# Changing a nanobody against a plant response regulatory domain

The starting design was a 124-residue nanobody aimed at a response regulatory domain-containing protein from Pentapetalae.

Target sequence: MASAADQQQKFHVLAVDDSLIDRKLIERLVKAACSGDGVTVTVVDSGTKALRVVEEAEVNLIITDYSMPGMTGYDLLREIKGCSAFKHIPVVVVSSEDVPSRIRSCLSEGAEEFCLKPVRLADVKPHLLNAACKGRPATGLTPAVCGTV

Starting nanobody: DVQLVESGGGLVHPGGSLRLSCAASGRTDDIINMGWFRQAPGKDREFVAAIFRILGTTYYADSVQGRFTISRDNDKNSVYLQMNSLKPEDTAVYYCAARSRPSTSFEAEDFNYWGRGTQVTVSS

Predicted complex (target, then binder):
């Protein structure tokens, strides 16, 4: 086994939102929730770019906007959950609109949660703890906020 | 486990065409990426082409860009390599390869599964 670094990998969050402000907000919230030393955040502005990241790097949590041009957050969710290689990745969908049919569709397709904007630390933090603990011991992945058990 | 079986190799004249096929079987659900490598006598295996599962994004070695086309049938867990305008330097054993981990590196070490190879010979 040549890759001892794989046992010390950082928890990787992929944030997908066509709004620059919202991408920066999510990045800041994730870093704050994990104290920044055990997490990597990749931000992209489209669902297609998100799928490319997922195919090309390991991703442990996806936080996606619902309303994006072309591939919506719902479309992205379906692609992730419809692929055996990726369906284990938790997906949190965020939206500026409270539309019950969209909420039901996303949850039915396997979204971990549907959250209203503006995104808050309380919306992000539980998913970092939950994803970090799912079936994988994460030595050193528990920053002061994420590691509280 | 995953098994990869190549077919379609053979002897062709310069300028000719061949189509290679690779069928994957076994636990194929986790395969993210499939592709082709080749090995000429006395040389290391070198990357030829790869295709990703979801987006169908393709990558090619510079030496084959524009002449070779990789394609995929996800329902059959198969990939194909259409090789046009073949040159004597394309002579090699062509190996189907697959991997289950995301990466943009196309080194042989990054691929988990390998076929036995199929010979392509381009000669007058």
């Amino acid at each position: 086994m040549a890759s001892a670094a794989d046992q010390q990998q950082k928890f990787h969050v992929l944030a997908v939102d066509d709004s620059l402000i919202d991408r920066k907000l999510i990045e800041r919230l994730v870093k704050a929730a994990c104290s920044g030393d055990g997490v990597t955040v990749t931000v992209v502005d489209s669902g297609t770019k998100a799928l490319r990241v997922v195919e090309e790097a390991e991703v442990n949590l996806i936080i996606t906007d619902y309303s994006m041009p072309g591939m919506t957050g719902y479309d992205l969710l379906r692609e992730i959950k419809g692929c055996s290689a990726f369906k284990h990745i938790p997906v949190v969908v965020v939206s500026s609109e409270d539309v019950p049919s969209r909420i039901r569709s996303c949850l039915s397709e396997g979204a971990e949660e549907f959250c209203l904007k503006p995104v808050r630390l309380a919306d992000v933090k539980p998913h970092l703890l939950n994803a970090a603990c799912k079936g994988r011991p994460a030595t050193g992945l528990t920053p002061a906020v994420c590691g509280t058990v | 486990d995953v098994q990869l079986v190549e077919s379609g190799g053979g002897l062709v004249h310069p300028g000719g065409s061949l189509r290679l096929s690779c069928a994957a079987s076994g636990r194929t659900d986790d395969i993210i990426n499939m592709g082709w490598f080749r090995q000429a006598p006395g040389k290391d295996r070198e990357f030829v082409a790869a295709i990703f599962r979801i987006l169908g994004t393709t990558y090619y070695a510079d030496s084959v860009q524009g002449r070779f086309t990789i394609s995929r049938d996800n329902d059959k867990n198969s990939v194909y390599l259409q090789m046009n305008s073949l040159k004597p330097e394309d002579t090699a054993v062509y190996y189907c390869a697959a991997r289950s981990r995301p990466s943009t590196s196309f080194e042989a070490e990054d691929f988990n599964y390998w076929g036995r190879g199929t010979q392509v010979t381009v000669s007058s």

All structures here were modeled, so every effect on binding is a prediction rather than a measurement. Numbering runs sequentially along each chain, without an antibody scheme.

The nanobody sat across a target helix and nearby loops. In CDR1, Asp29 touched target Ser84, and Ile32 lay against target Glu55, Ala85 and Phe86. CDR2 covered the helix: Phe52 rested on target Glu55 and Glu56, Ile54 on Leu51, Glu55 and Phe86, and Leu55 on Thr48, Leu51 and Arg52. Binder Tyr59 hydrogen-bonded to target Arg52 and Glu56. In CDR3, Pro102 lay along target Glu55 through Glu58, and Arg101 formed a salt bridge with Glu58.

Each step changed the current lead, the best design up to that point.

## Step 1: I32F + F52N + S103R

For this binder, I32F + F52N + S103R was predicted to hinder binding severely. No reliable pose emerged. The changes enlarged binder Ile32, removed the Phe52 ring and added a long charged side chain where Ser103 shared a backbone hydrogen bond with target Glu56. Their effects could not be separated, and the starting design stayed.

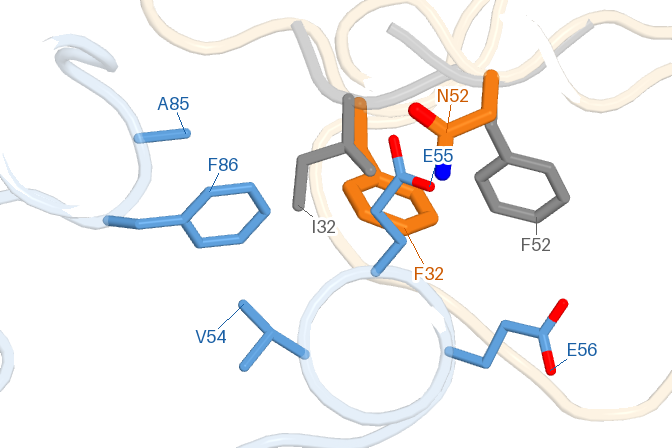
I32F and F52N are overlaid on the earlier pose near target Glu55, Glu56 and Phe86, with old side chains gray, new ones orange and target residues blue. In every panel, a dashed line is a polar contact in that particular model; the discussion ignores those that don't recur across predictions.

## Step 2: I54L + L55V + P102Y

Modeling I54L + L55V + P102Y suggested much poorer binding, and the set was dropped. All three binder positions had been nestled against the target, but without a trustworthy pose the cause remained open.

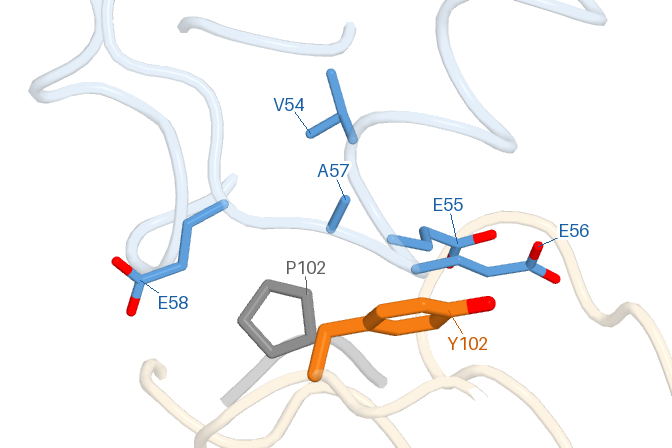
P102Y is overlaid on the earlier pose beside target Val54 through Glu58.

## Step 3: D30Y

The predicted consequence of D30Y was strengthened binding. In CDR1, Asp30 had only grazed target Ser84 and Ala85, whereas tyrosine settled against Ser84. Its ring probably covered this loop better than a short carboxylate could. Binder Leu55 gained a backbone hydrogen bond to target Glu55, while Ile54 left target Leu51. This variant became the current lead.

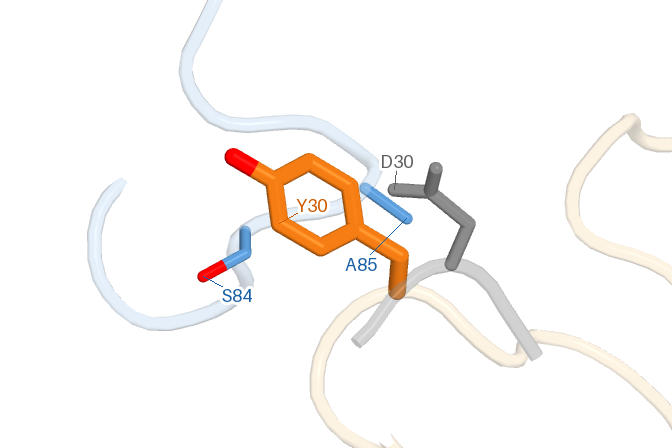
D30Y is shown beside target Ser84 and Ala85.

## Step 4: I32L + F52L + L55M

The I32L + F52L + L55M variant, set against the current lead, was a far weaker predicted binder. Leu32 held only target Phe86, Leu52 lost target Glu56, and Met55 lost target Thr48 and Arg52. Binder Tyr59 also released target Arg52. The side chains stayed hydrophobic, so shape was the likely problem. None was kept.

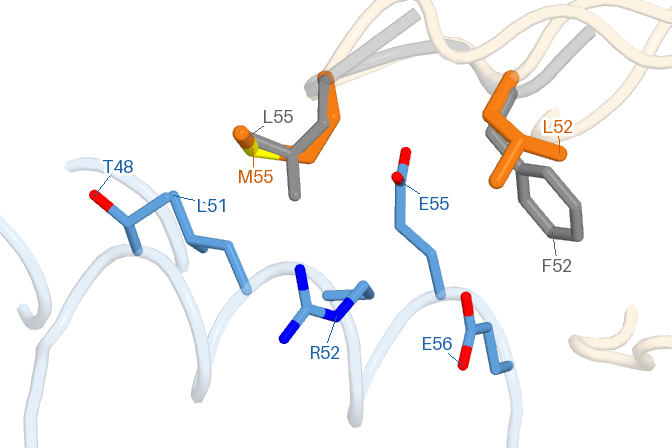
L55M and F52L are shown with target Thr48, Leu51, Arg52, Glu55 and Glu56.

## Step 5: F52G

After F52G, computed binding deteriorated sharply. Glycine scarcely reached target Glu55, where the ring had covered both Glu55 and Glu56. Binder Arg53 and Ile54 also lost contacts with Glu55, and Tyr59 with target Arg52. This suggested that a side chain here supports the rest of CDR2. Phe52 stayed.

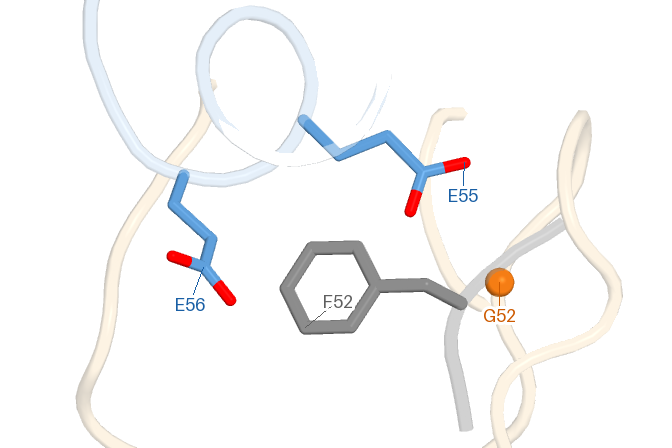
F52G is shown beside target Glu55 and Glu56.

## Step 6: D29E + Y59A + R101F

D29E + Y59A + R101F was expected to hinder binding. Glu29 still touched target Ser84 but lost aspartate's hydrogen bond. Ala59 and Phe101 made no lasting contact, giving up the bonds to target Arg52, Glu56 and Glu58. Lost polar pairing plausibly contributed, though no single change could be blamed. The set was discarded.

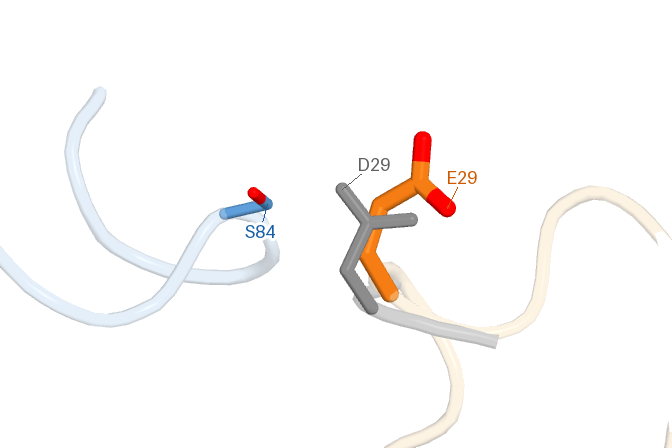
D29E is shown beside target Ser84.

## Step 7: I54L + T104S

Modeling I54L + T104S suggested better binding. Leu54 kept its contacts with target Glu55 and Phe86 and also reached Leu51 and Cys83, so leucine's more distant branch may suit this hydrophobic patch. In CDR3, Ser104 still touched target Glu56 and added a backbone hydrogen bond to it, while Ser103 bonded to the backbone of target Glu55. Binder Ile32 lost some packing. Both changes were carried forward, without separate credit. Evidently I54L could be tolerated away from its step 2 partners.

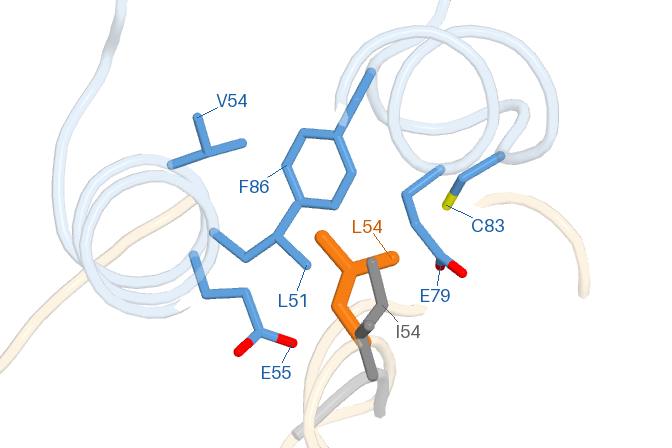
I54L is shown among target Leu51, Glu55, Cys83 and Phe86.

## Step 8: N33A + F52R + T57D

The expected consequence of N33A + F52R + T57D was stronger binding. Binder Arg52 lay along target Glu55, as phenylalanine had, and added a hydrogen bond to its backbone. Position 57, previously out of contact, now formed a salt bridge through Asp57 with the target's own Arg52. Position 33 made no steady contact in either form, and binder Tyr59 lost its bond to target Glu56. Better charge matching was a plausible explanation, and all three entered the current lead.

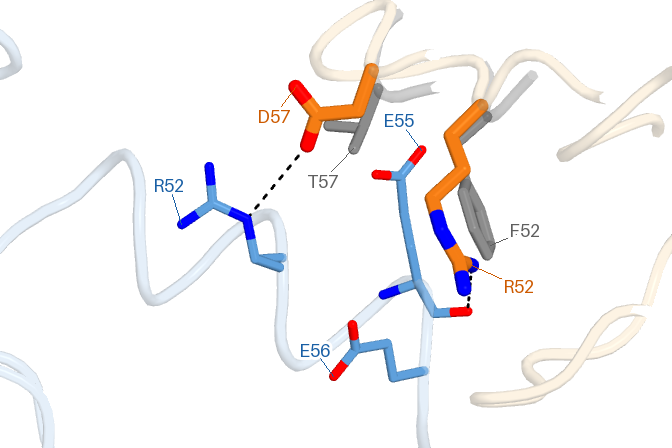
F52R and T57D are shown with target Arg52, Glu55 and Glu56.

## Step 9: D29Y + Y30N

The D29Y + Y30N variant was modeled as a much weaker binder than the current lead. Tyr29 touched target Ser84 and made a backbone hydrogen bond to it, but Asn30 only brushed Ser84 and Ala85, which Tyr30 had covered. A ring at 29 apparently could not replace one at 30, and the pair was rejected.

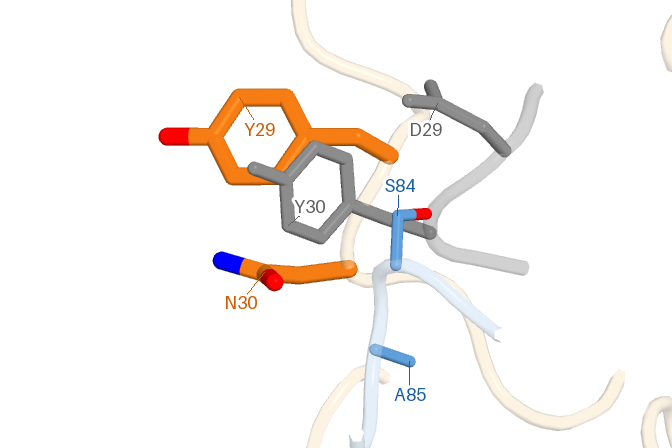
D29Y and Y30N are shown beside target Ser84 and Ala85.

## Step 10: D29S

After D29S, predicted binding remained comparable. Serine kept the hydrogen bond to target Ser84 but lost the packing, and binder Arg101 regained its salt bridge with target Glu58. A negative charge therefore seemed unnecessary at 29. With no clear gain, Asp29 stayed.

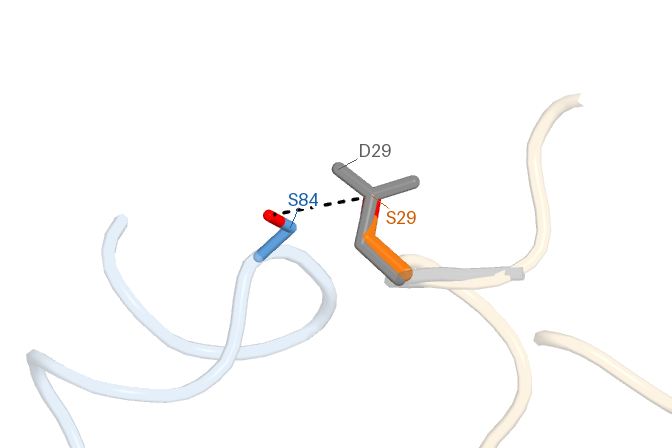
D29S is shown beside target Ser84.

## Step 11: P102I

P102I was predicted to hinder binding greatly. Isoleucine kept proline's contacts with target Glu56, Ala57 and Glu58 and even reached Phe86, but binder Ser103 lost its backbone bond to target Glu55. Proline restricts the backbone and may have held CDR3 in register, something extra packing could not replace. It was retained.

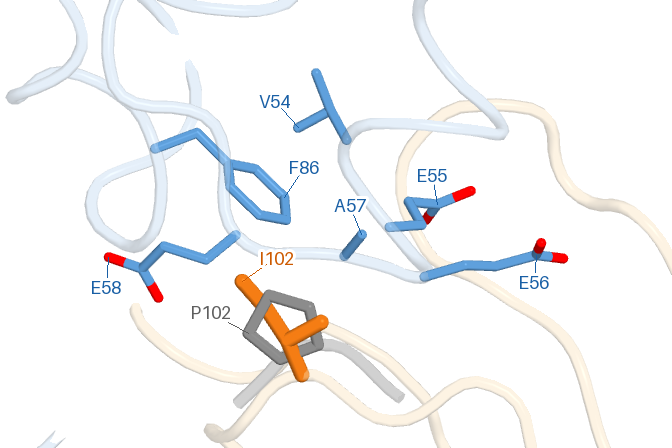
P102I is shown with target Val54 through Glu58 and Phe86.

## Step 12: S104G + N112D

Modeling S104G + N112D suggested essentially unchanged binding. Gly104 gave up packing against target Glu56 but kept the backbone bond, which needs no side chain. Binder position 112 made no steady contact either way, and Pro102 lost touch with target Glu58. The current lead stood.

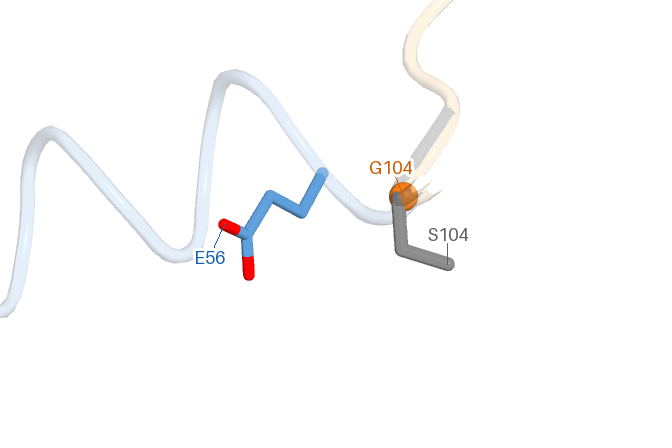
S104G is shown beside target Glu56.

## Step 13: Y30D + R52F

The computed consequence of Y30D + R52F was weakened binding. Asp30 traded the ring's packing for a hydrogen bond to target Ser84, a bond binder Asp29 lost. Phe52 still touched target Glu55 but could not donate arginine's hydrogen bond. The result agreed with steps 3 and 8 without separating the two reversions, and neither was kept.

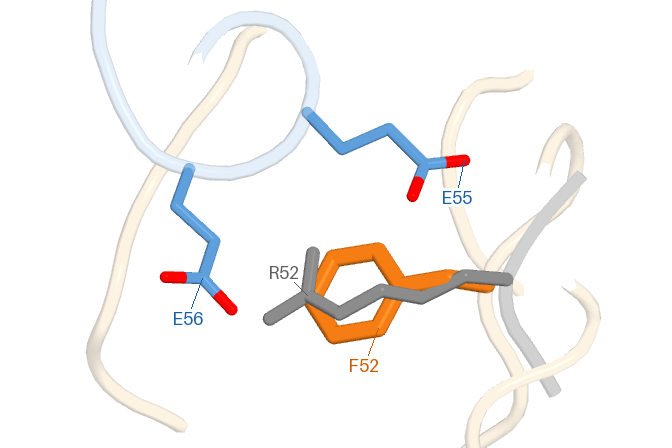
R52F is shown beside target Glu55 and Glu56.

## Step 14: L55I + P102Q

Against the current lead, the L55I + P102Q variant was a far weaker predicted binder. Ile55 touched the same target residues as leucine, while Gln102 shifted from target Glu58 toward Glu55 and Phe86. Binder Arg52 exchanged its bond to the Glu55 backbone for a salt bridge with target Glu56. These contacts hardly explained so large a drop, though losing proline's rigidity might. The pair was dropped.

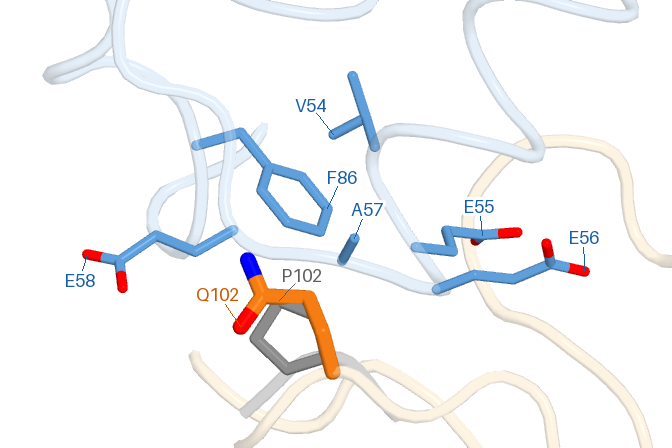
P102Q is shown with target Val54 through Glu58 and Phe86.

## Step 15: I32Y + R52I + S104Y

After I32Y + R52I + S104Y, modeled binding deteriorated drastically, and no dependable pose was found. Tyrosines may have crowded target Phe86 and Glu56, and isoleucine could not supply arginine's bond to target Glu55. These remained guesses, and nothing was kept.

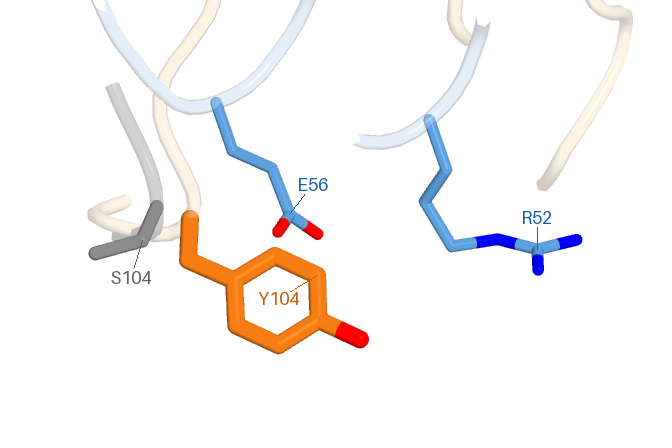
S104Y is overlaid on the earlier pose near target Arg52 and Glu56.

## Step 16: R52I + P102S

R52I + P102S was expected to hinder binding severely. Ile52 touched target Glu55 without hydrogen bonding, and binder Arg53 lost its backbone bond there too. Ser102 bonded to the backbone of target Val54 but left Glu58. The new bond apparently did not offset losing arginine and proline, so both stayed.

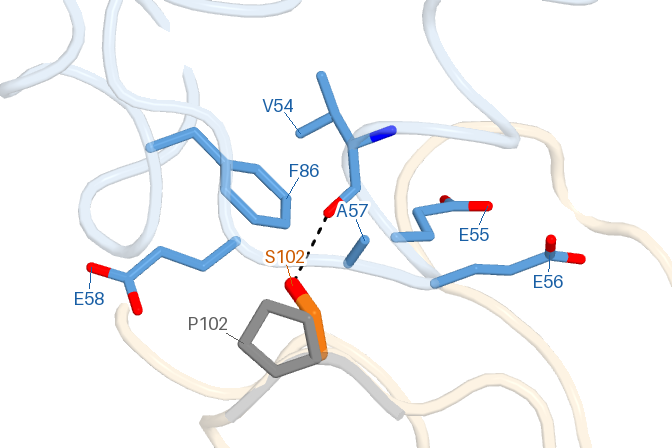
P102S is shown with target Val54 through Glu58 and Phe86.

## Step 17: S104G

Modeling S104G alone suggested about the same binding. As in step 12, the backbone bond to target Glu56 survived without the side chain's packing, implying that serine's side chain contributed little. Ser104 was retained.

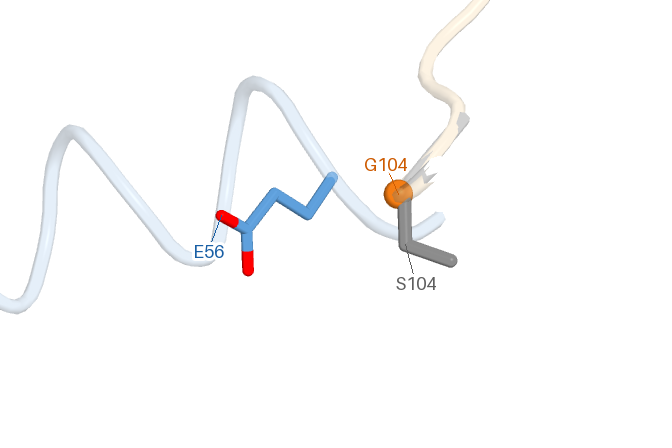
S104G is shown next to target Glu56.

## The resulting design

The best design came from step 8 and carried D30Y + N33A + F52R + I54L + T57D + T104S. It was predicted to bind far better than the start, with a confidently modeled interface.

Final nanobody: DVQLVESGGGLVHPGGSLRLSCAASGRTDYIIAMGWFRQAPGKDREFVAAIRRLLGDTYYADSVQGRFTISRDNDKNSVYLQMNSLKPEDTAVYYCAARSRPSSSFEAEDFNYWGRGTQVTVSS

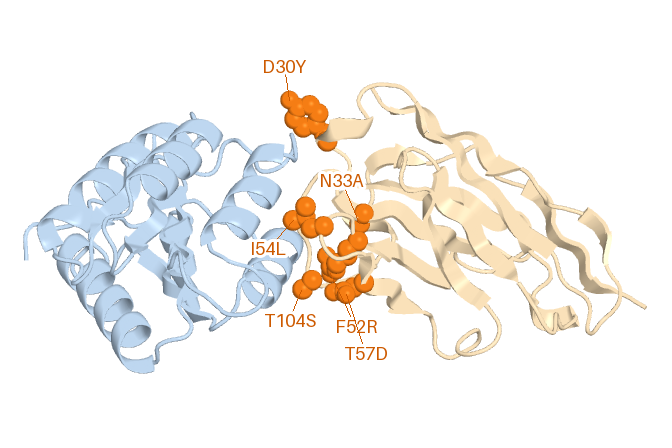
The final complex shows the target in pale blue and the binder in pale orange, with side chains that differ from the start as orange spheres.

## What this target wants

The predictions favored a binder centered on target Glu55 and Glu56. In CDR2, they favored arginine at 52 against Glu55, leucine at 54 among target Leu51, Cys83 and Phe86, leucine at 55 on the helix, and aspartate at 57 opposite target Arg52. Support for these choices came from combined changes.

In CDR1, the models preferred tyrosine at 30 over target Ser84 and Ala85, and accepted aspartate or serine at 29. In CDR3, they favored proline at 102, followed by small residues whose backbones pair with target Glu55 and Glu56.

The predictions argued most directly against removing the side chain at binder position 52 or replacing Pro102. Aromatic residues at 32 or 104 and substitutes for Leu55 also warrant caution, although they fared poorly only alongside other changes.